Student: A tryptophan sits on a strand beside the helices of this site on PqqD, coenzyme PQQ synthesis protein D from Streptomyces. How does the nanobody meet it?

Target: MNLELPGHVSVTHTDDGGVLLDESTGEYWEINQSGAAVLRMLLEGASEQEAAQALIADLRPGEISPEGAVADIRELLAQLRAAELVVTS

Starting nanobody: DVQLVESGGGLVQPGGSLRLSCAASGFTFSISAMGWFRQAPGKEREFIGAITRNGILKFYAVSEKGRFTISRDNSKNTLYLQMNSLRPEDTAVYYCAAKDNGRPYDISYDYWGQGTLVTVSS

In silico complex, binder last:
């Protein structure tokens, strides 16, 4: 997947995850630590499957099935797209 | 019949806390993404945040910056919203919403509760 931030959107790390800023409007969005880690992986070129593996193994061990992890990532991406914070190419 | 029933609203003083619940029935709660919204008098409905089916990933509108926490208990078919440091501006009807699990990647919510009123006085 070719996931990108639009040029006017930035991500800032926080203690609890991250903040996405739309620099053109000044609007802010907050994402939890697991979501921020998943987003970073996808922006770096990881597949949804690779991000799901990390979620299962490293971020939330024992809490989620492989199918549930992929579904959670896709649902997060849908919310980020709705807020215009990410684009796919 | 899909039903989402919010509860836990009421009158609270500024600086106080409330925990809202949304009891769900009539669909498979554990495979549905959930969201919280609110609508203040005279304003458009406002997105608060969303939580994925297993509760692992969460996304919030920053206007609530750190004061609100979404959680879910799939064994009880219940969605929660913990609200802290409440302000008069938080006065609104609060709604839970669910996505139809037959339409992944749809950005709309398909099922809505009737709402619970939260009033933060003075």
């Amino acid at each position: 997947m070719n996931l990108e931030l639009p040029g006017h959107v930035s991500v800032t790390h926080t203690d609890d995850g991250g903040v996405l800023l739309d620099e053109s409007t000044g609007e802010y969005w907050e994402i939890n630590q697991s979501g921020a880690a998943v987003l970073r992986m996808l922006l770096e070129g990881a597949s949804e499957q690779e991000a799901a593996q990390a979620l299962i193994a490293d971020l939330r061990p024992g809490e989620i099935s492989p199918e549930g992890a992929v579904a959670d990532i896709r649902e997060l991406l849908a919310q980020l797209r709705a807020a215009e914070l990410v684009v796919t190419s | 019949d899909v039903q989402l029933v919010e509860s836990g609203g009421g009158l609270v003083q500024p600086g106080g806390s409330l925990r809202l619940s949304c009891a769900a029935s009539g669909f498979t709660f554990s495979i549905s993404a959930m969201g919280w919204f609110r609508q203040a008098p005279g304003k458009e409905r406002e997105f608060i945040g969303a939580i994925t089916r297993n509760g692992i990933l969460k996304f919030y509108a920053v206007s609530e910056k750190g004061r609100f926490t979404i959680s879910r208990d799939n064994s009880k078919n219940t969605l929660y919203l913990q609200m802290n440091s409440l302000r008069p501006e938080d006065t609104a009807v609060y709604y839970c919403a669910a996505k139809d699990n037959g339409r992944p990647y749809d950005i709309s919510y398909d099922y809505w509760g009737q709402g619970t009123l939260v009033t933060v006085s003075s």

Tutor: That is target W29, numbering each chain sequentially rather than by an antibody scheme. Binder F59 lies against it, while the preceding CDR2 residues meet the helix carrying target D72. Binder K58 and Y60 form backbone hydrogen bonds with target N32 and E30. Every structure and binding outcome we discuss is a computed prediction, not a measurement.

Student: Would the binder substitution F59K disrupt binding?

Tutor: No, predicted binding is about the same, so the parent, our best design so far, stays. Phenylalanine touches target W29, Q79, L80, A83 and L85. In a different pose, lysine keeps W29 and forms a salt bridge with target E27, which may compensate.

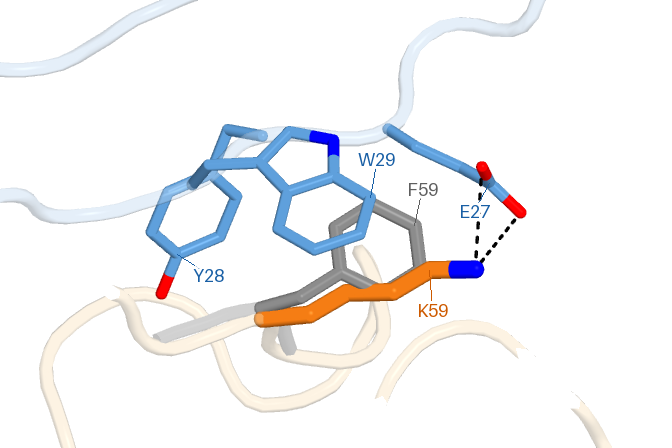
F59K near target E27 and W29, with the parent overlaid on the new pose, the old side chain gray, the new orange and the target blue. The close-ups each come from a single predicted structure, whose polar contacts are dashed; the discussion ignores those that don't recur across predictions.

Student: What is the expected effect of L57N?

Tutor: It is expected to diminish binding greatly. Leucine nestles among target S34, L55, D72, I73 and L76, whereas the variant cannot be placed reliably. A polar amide probably suits this largely greasy pocket poorly.

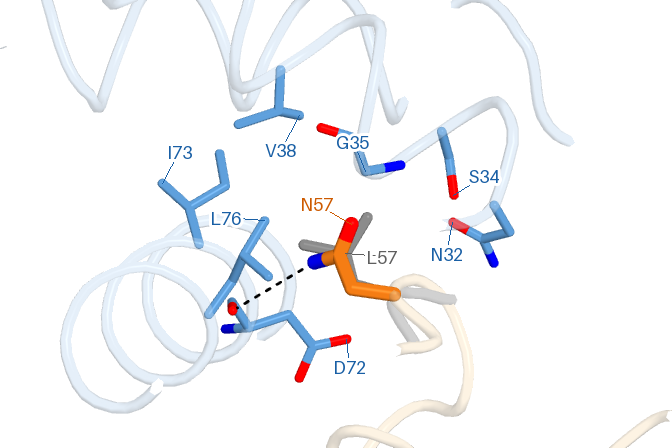
L57N near target S34, D72, I73 and L76.

Student: Does F59V undermine what the parent does well?

Tutor: No, it keeps pace in the predictions, without replacing the parent. The binder shifts, and the smaller valine rests on target E27 and W29, giving up the ring's helix contacts.

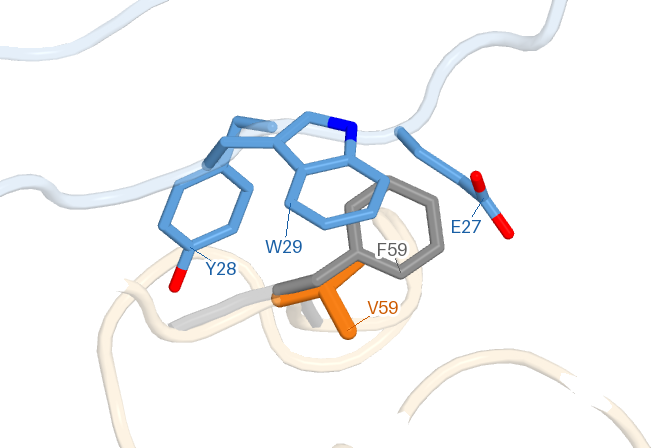
F59V near target E27 and W29, with the parent overlaid on the new pose.

Student: Does F59Q weaken or strengthen the grip?

Tutor: Neither, the modelled grip is essentially unchanged, and F59 stays. Glutamine touches target W29 and hydrogen-bonds to E27, again in an altered pose. Similar outcomes can hide different interfaces.

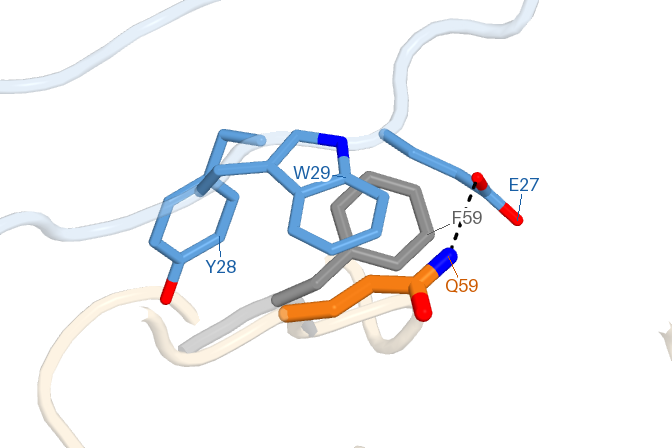
F59Q near target E27 and W29, with the parent overlaid on the new pose.

Student: Would F59P disrupt binding?

Tutor: Yes, predicted binding is severely disrupted, and no dependable pose emerges. Proline removes the aromatic ring and constrains the backbone, perhaps disturbing the neighbouring hydrogen bonds to the target strand.

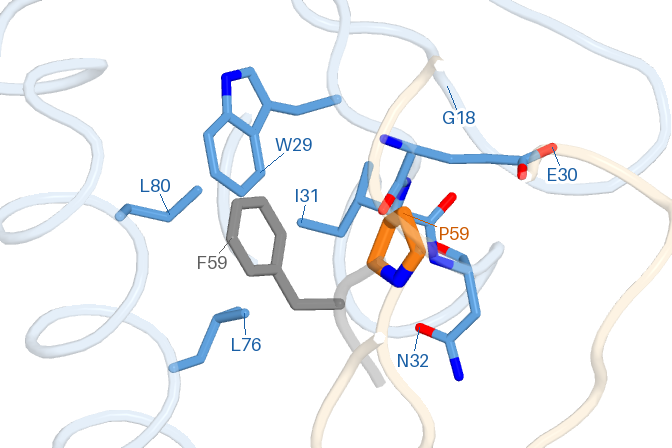
F59P overlaid on the parent's pose, near target W29, E30, I31 and N32.

Student: What should I expect from T52K?

Tutor: Much weaker predicted binding. Threonine hydrogen-bonds to target D72, while the lysine variant finds no convincing placement. Despite the acidic surroundings, its long side chain may simply lack room.

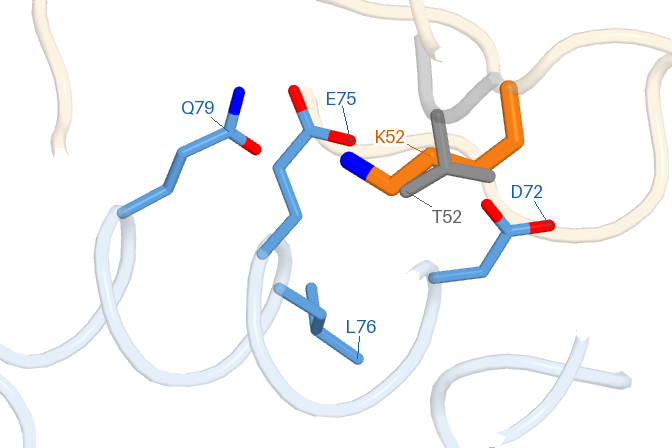
T52K near target D72, E75, L76 and Q79.

Student: Does T52H undermine the parent's binding?

Tutor: Yes, it is predicted to. Histidine reaches target D72 and E75 and bonds to the L76 backbone, but loses threonine's hydrogen bond to D72. Binder R53 gains a salt bridge to D72 while losing its earlier contacts, and binder A50 leaves target Q79. The ring seems to push the loop out of place.

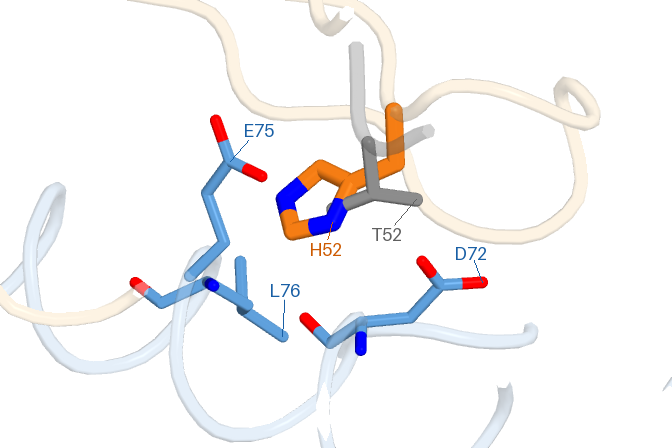
T52H near target D72, E75 and L76.

Student: Is the grip weaker or stronger with F59N?

Tutor: Weaker, by prediction. The ring that meets target W29 and L80 is gone, and the pose is uncertain. Polarity alone cannot explain this, since glutamine and lysine are tolerated.

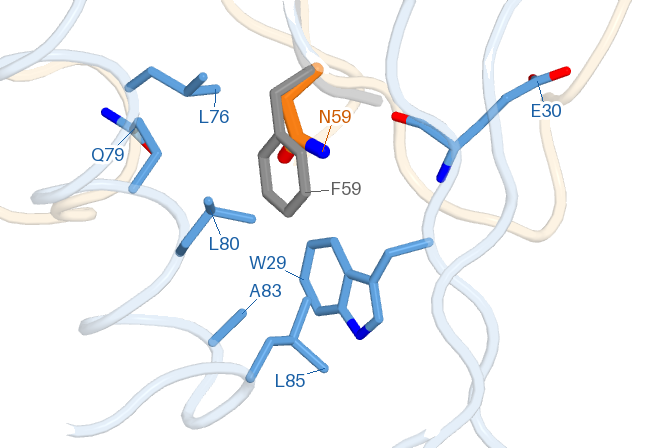
F59N overlaid on the parent's pose, near target W29, Q79 and L80.

Student: Would T52S disrupt binding?

Tutor: No, it greatly enhances predicted binding, and this variant becomes the parent. Serine keeps the hydrogen bond to target D72. Binder N54 adds its own bond and packing there, and binder R53 reaches target E75, though binder I56 loses target R60. Shedding threonine's methyl group plausibly lets the loop settle against the helix.

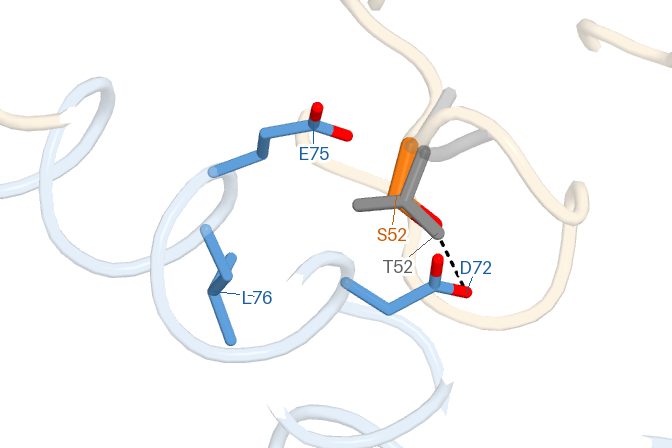
T52S near target D72, E75 and L76.

Student: What effect is expected from G102M, in CDR3?

Tutor: It is expected to enhance binding, and is carried forward alongside S52. Neither glycine nor methionine touches the target consistently here, so the contacts leave the gain unexplained.

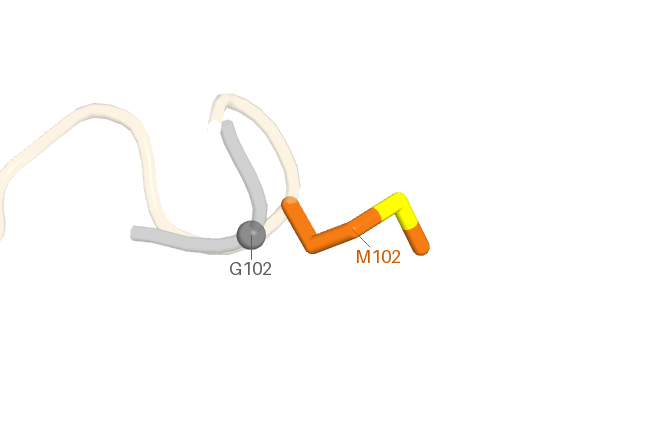
G102M, with no target residue close enough to draw.

Student: Does S52Y undermine what this parent does well?

Tutor: Yes, computed binding suffers. Tyrosine spreads over target D72, E75 and L76 without serine's hydrogen bond. Some contacts appear elsewhere, but binder A33, A50 and R53 lose packing against the helix. As with histidine, bulk looks like a poor exchange for that bond.

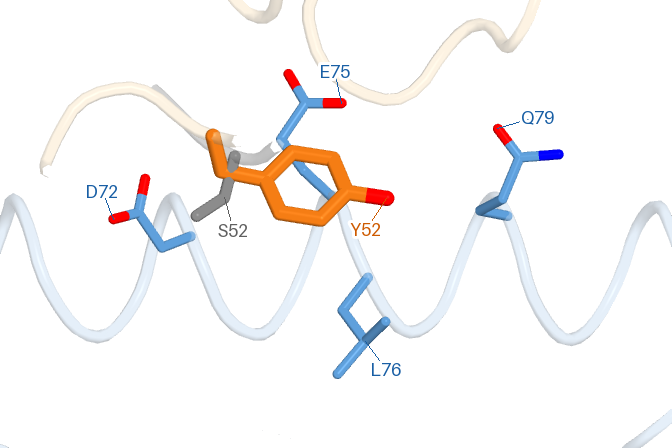
S52Y near target D72, E75, L76 and Q79.

Student: Does I56H loosen or tighten the grip?

Tutor: It loosens the predicted grip. The backbone bond to target N32 survives, but this CDR2 side chain trades target L55, I64 and D72 for L59 and E63. Isoleucine probably fits the hydrophobic patch better than polar histidine does.

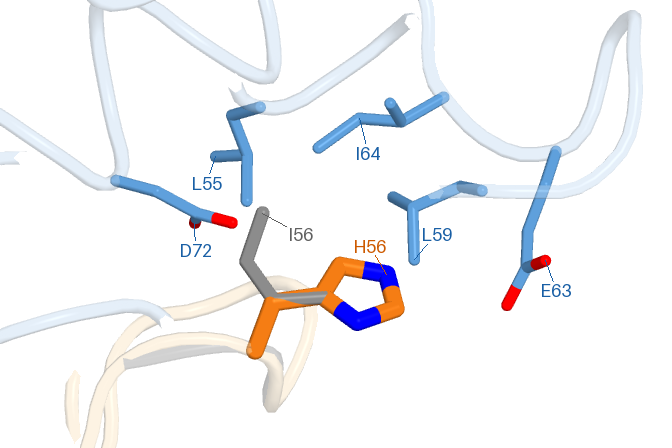
I56H near target L55, L59, E63 and I64.

Student: Would F59H disrupt binding?

Tutor: Yes, modelled binding is weaker. In this parent, phenylalanine touches target I31 as well as its earlier partners. Histidine retains only W29 and bonds to target E27 in a changed pose. Similar rearrangements break even in earlier rounds, but this parent may have more to lose.

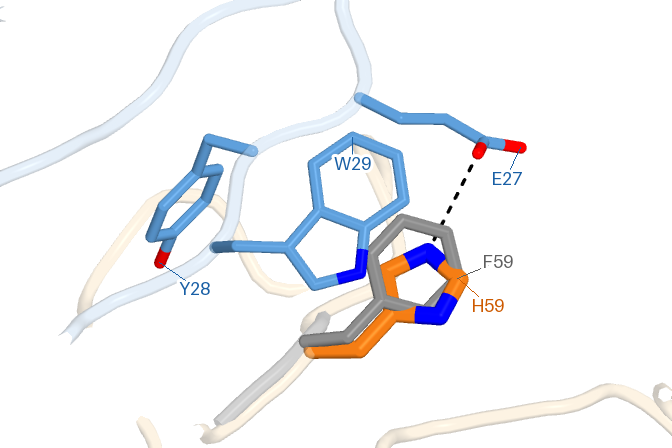
F59H near target E27 and W29, with the parent overlaid on the new pose.

Student: What is N54P expected to do?

Tutor: Diminish binding sharply, the predictions say. Asparagine touches target I64 and holds D72 with hydrogen bonds, while the variant has no trustworthy pose. Proline cannot donate a hydrogen bond and may also distort CDR2.

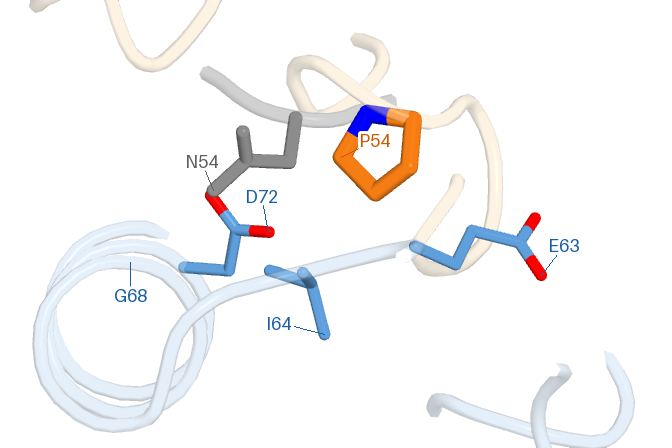
N54P near target I64, G68 and D72.

Student: Does F59Y undermine the parent's hold?

Tutor: Yes, severely, according to the predictions. The pose changes, and tyrosine meets target W29 and bonds to E27, abandoning I31, Q79, L80, A83 and L85. Its hydroxyl may be hard to bury there, though the contacts do not explain why the loss exceeds histidine's.

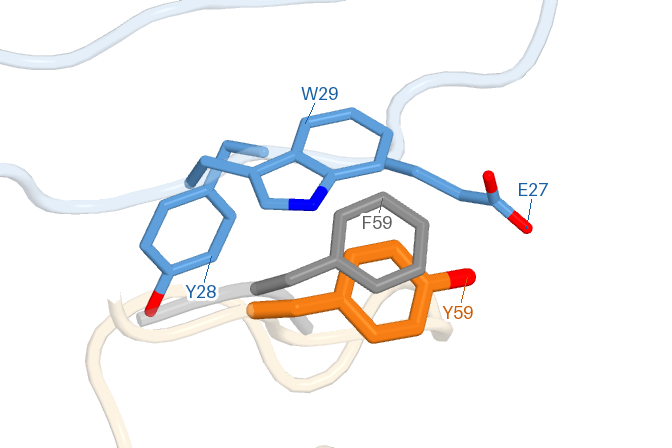
F59Y near target E27 and W29, with the parent overlaid on the new pose.

Student: Does S32K, in CDR1, weaken or strengthen the grip?

Tutor: It greatly weakens the computed grip. Neither residue makes lasting contact with the target, yet the binder sits differently. The cause is presumably indirect.

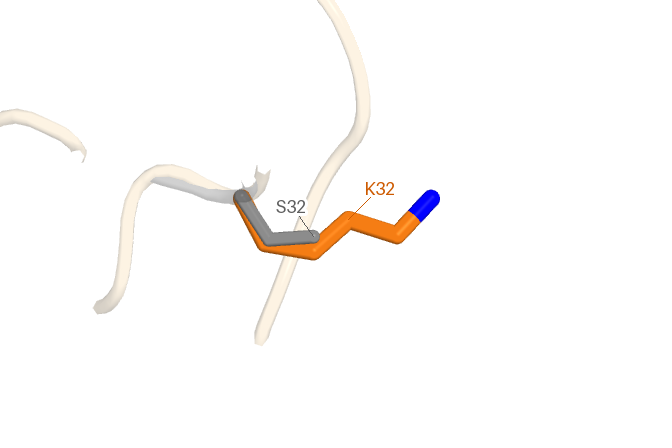
S32K with the parent overlaid on the new pose and no target residue close enough to draw.

Student: Would K99Q, in CDR3, disrupt binding?

Tutor: No, it enhances predicted binding and is kept. Lysine only grazes target A78 and Q79, and glutamine just brushes Q79. Binder Y60 gains packing on target E30, but that also happens with I56H, so the reason remains uncertain.

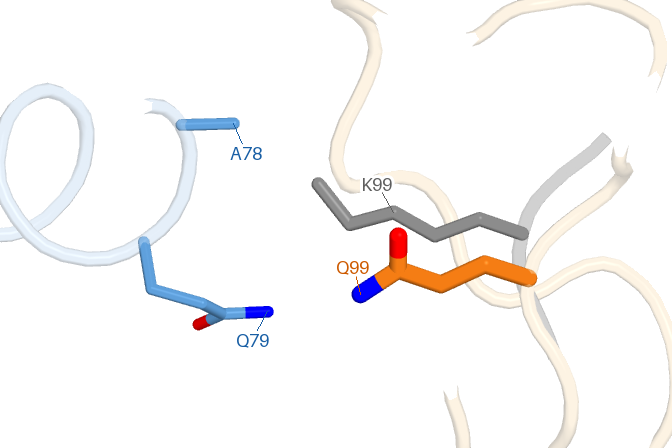
K99Q near target A78 and Q79.

Student: Which design comes out best overall?

Tutor: The one combining T52S, K99Q and G102M. It is predicted to bind far better than the start, with a confidently modelled interface.

Its sequence: DVQLVESGGGLVQPGGSLRLSCAASGFTFSISAMGWFRQAPGKEREFIGAISRNGILKFYAVSEKGRFTISRDNSKNTLYLQMNSLRPEDTAVYYCAAQDNMRPYDISYDYWGQGTLVTVSS

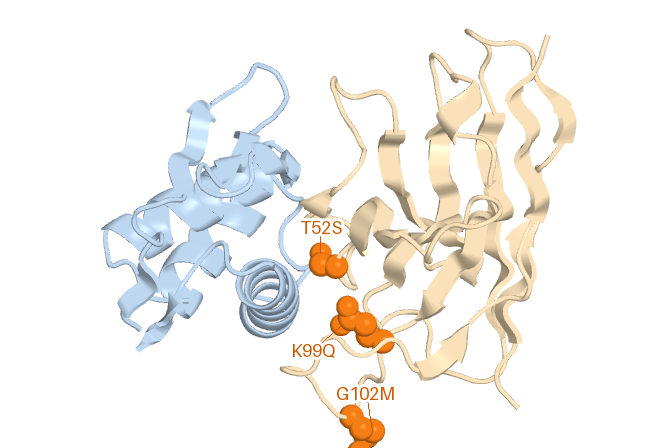
The whole final complex, with the target pale blue, the binder pale orange and the side chains from T52S, K99Q and G102M as orange spheres.

Student: So what does this target want from a binder?

Tutor: The predictions favor an interface carried by CDR2. Around target D72, they prefer small hydrogen-bond donors, serine at binder position 52 and asparagine at 54. They favor aliphatic side chains at binder 56 and 57, against target L55, I64, I73 and L76. Phenylalanine at binder 59 spans target W29 and the helix. Some replacements match it in the starting design through another pose, but none beats it.

The best model also retains the backbone pairing of binder K58 and Y60 with target N32 and E30. In CDR3, glutamine at 99 and methionine at 102 are favored, for unclear reasons.

On the binder, the predictions argue against bulk at 52, proline at 54 or 59, histidine at 56, asparagine at 57, and asparagine, histidine or tyrosine at 59. They also disfavor lysine at 32, even though that position has no steady partner on the target.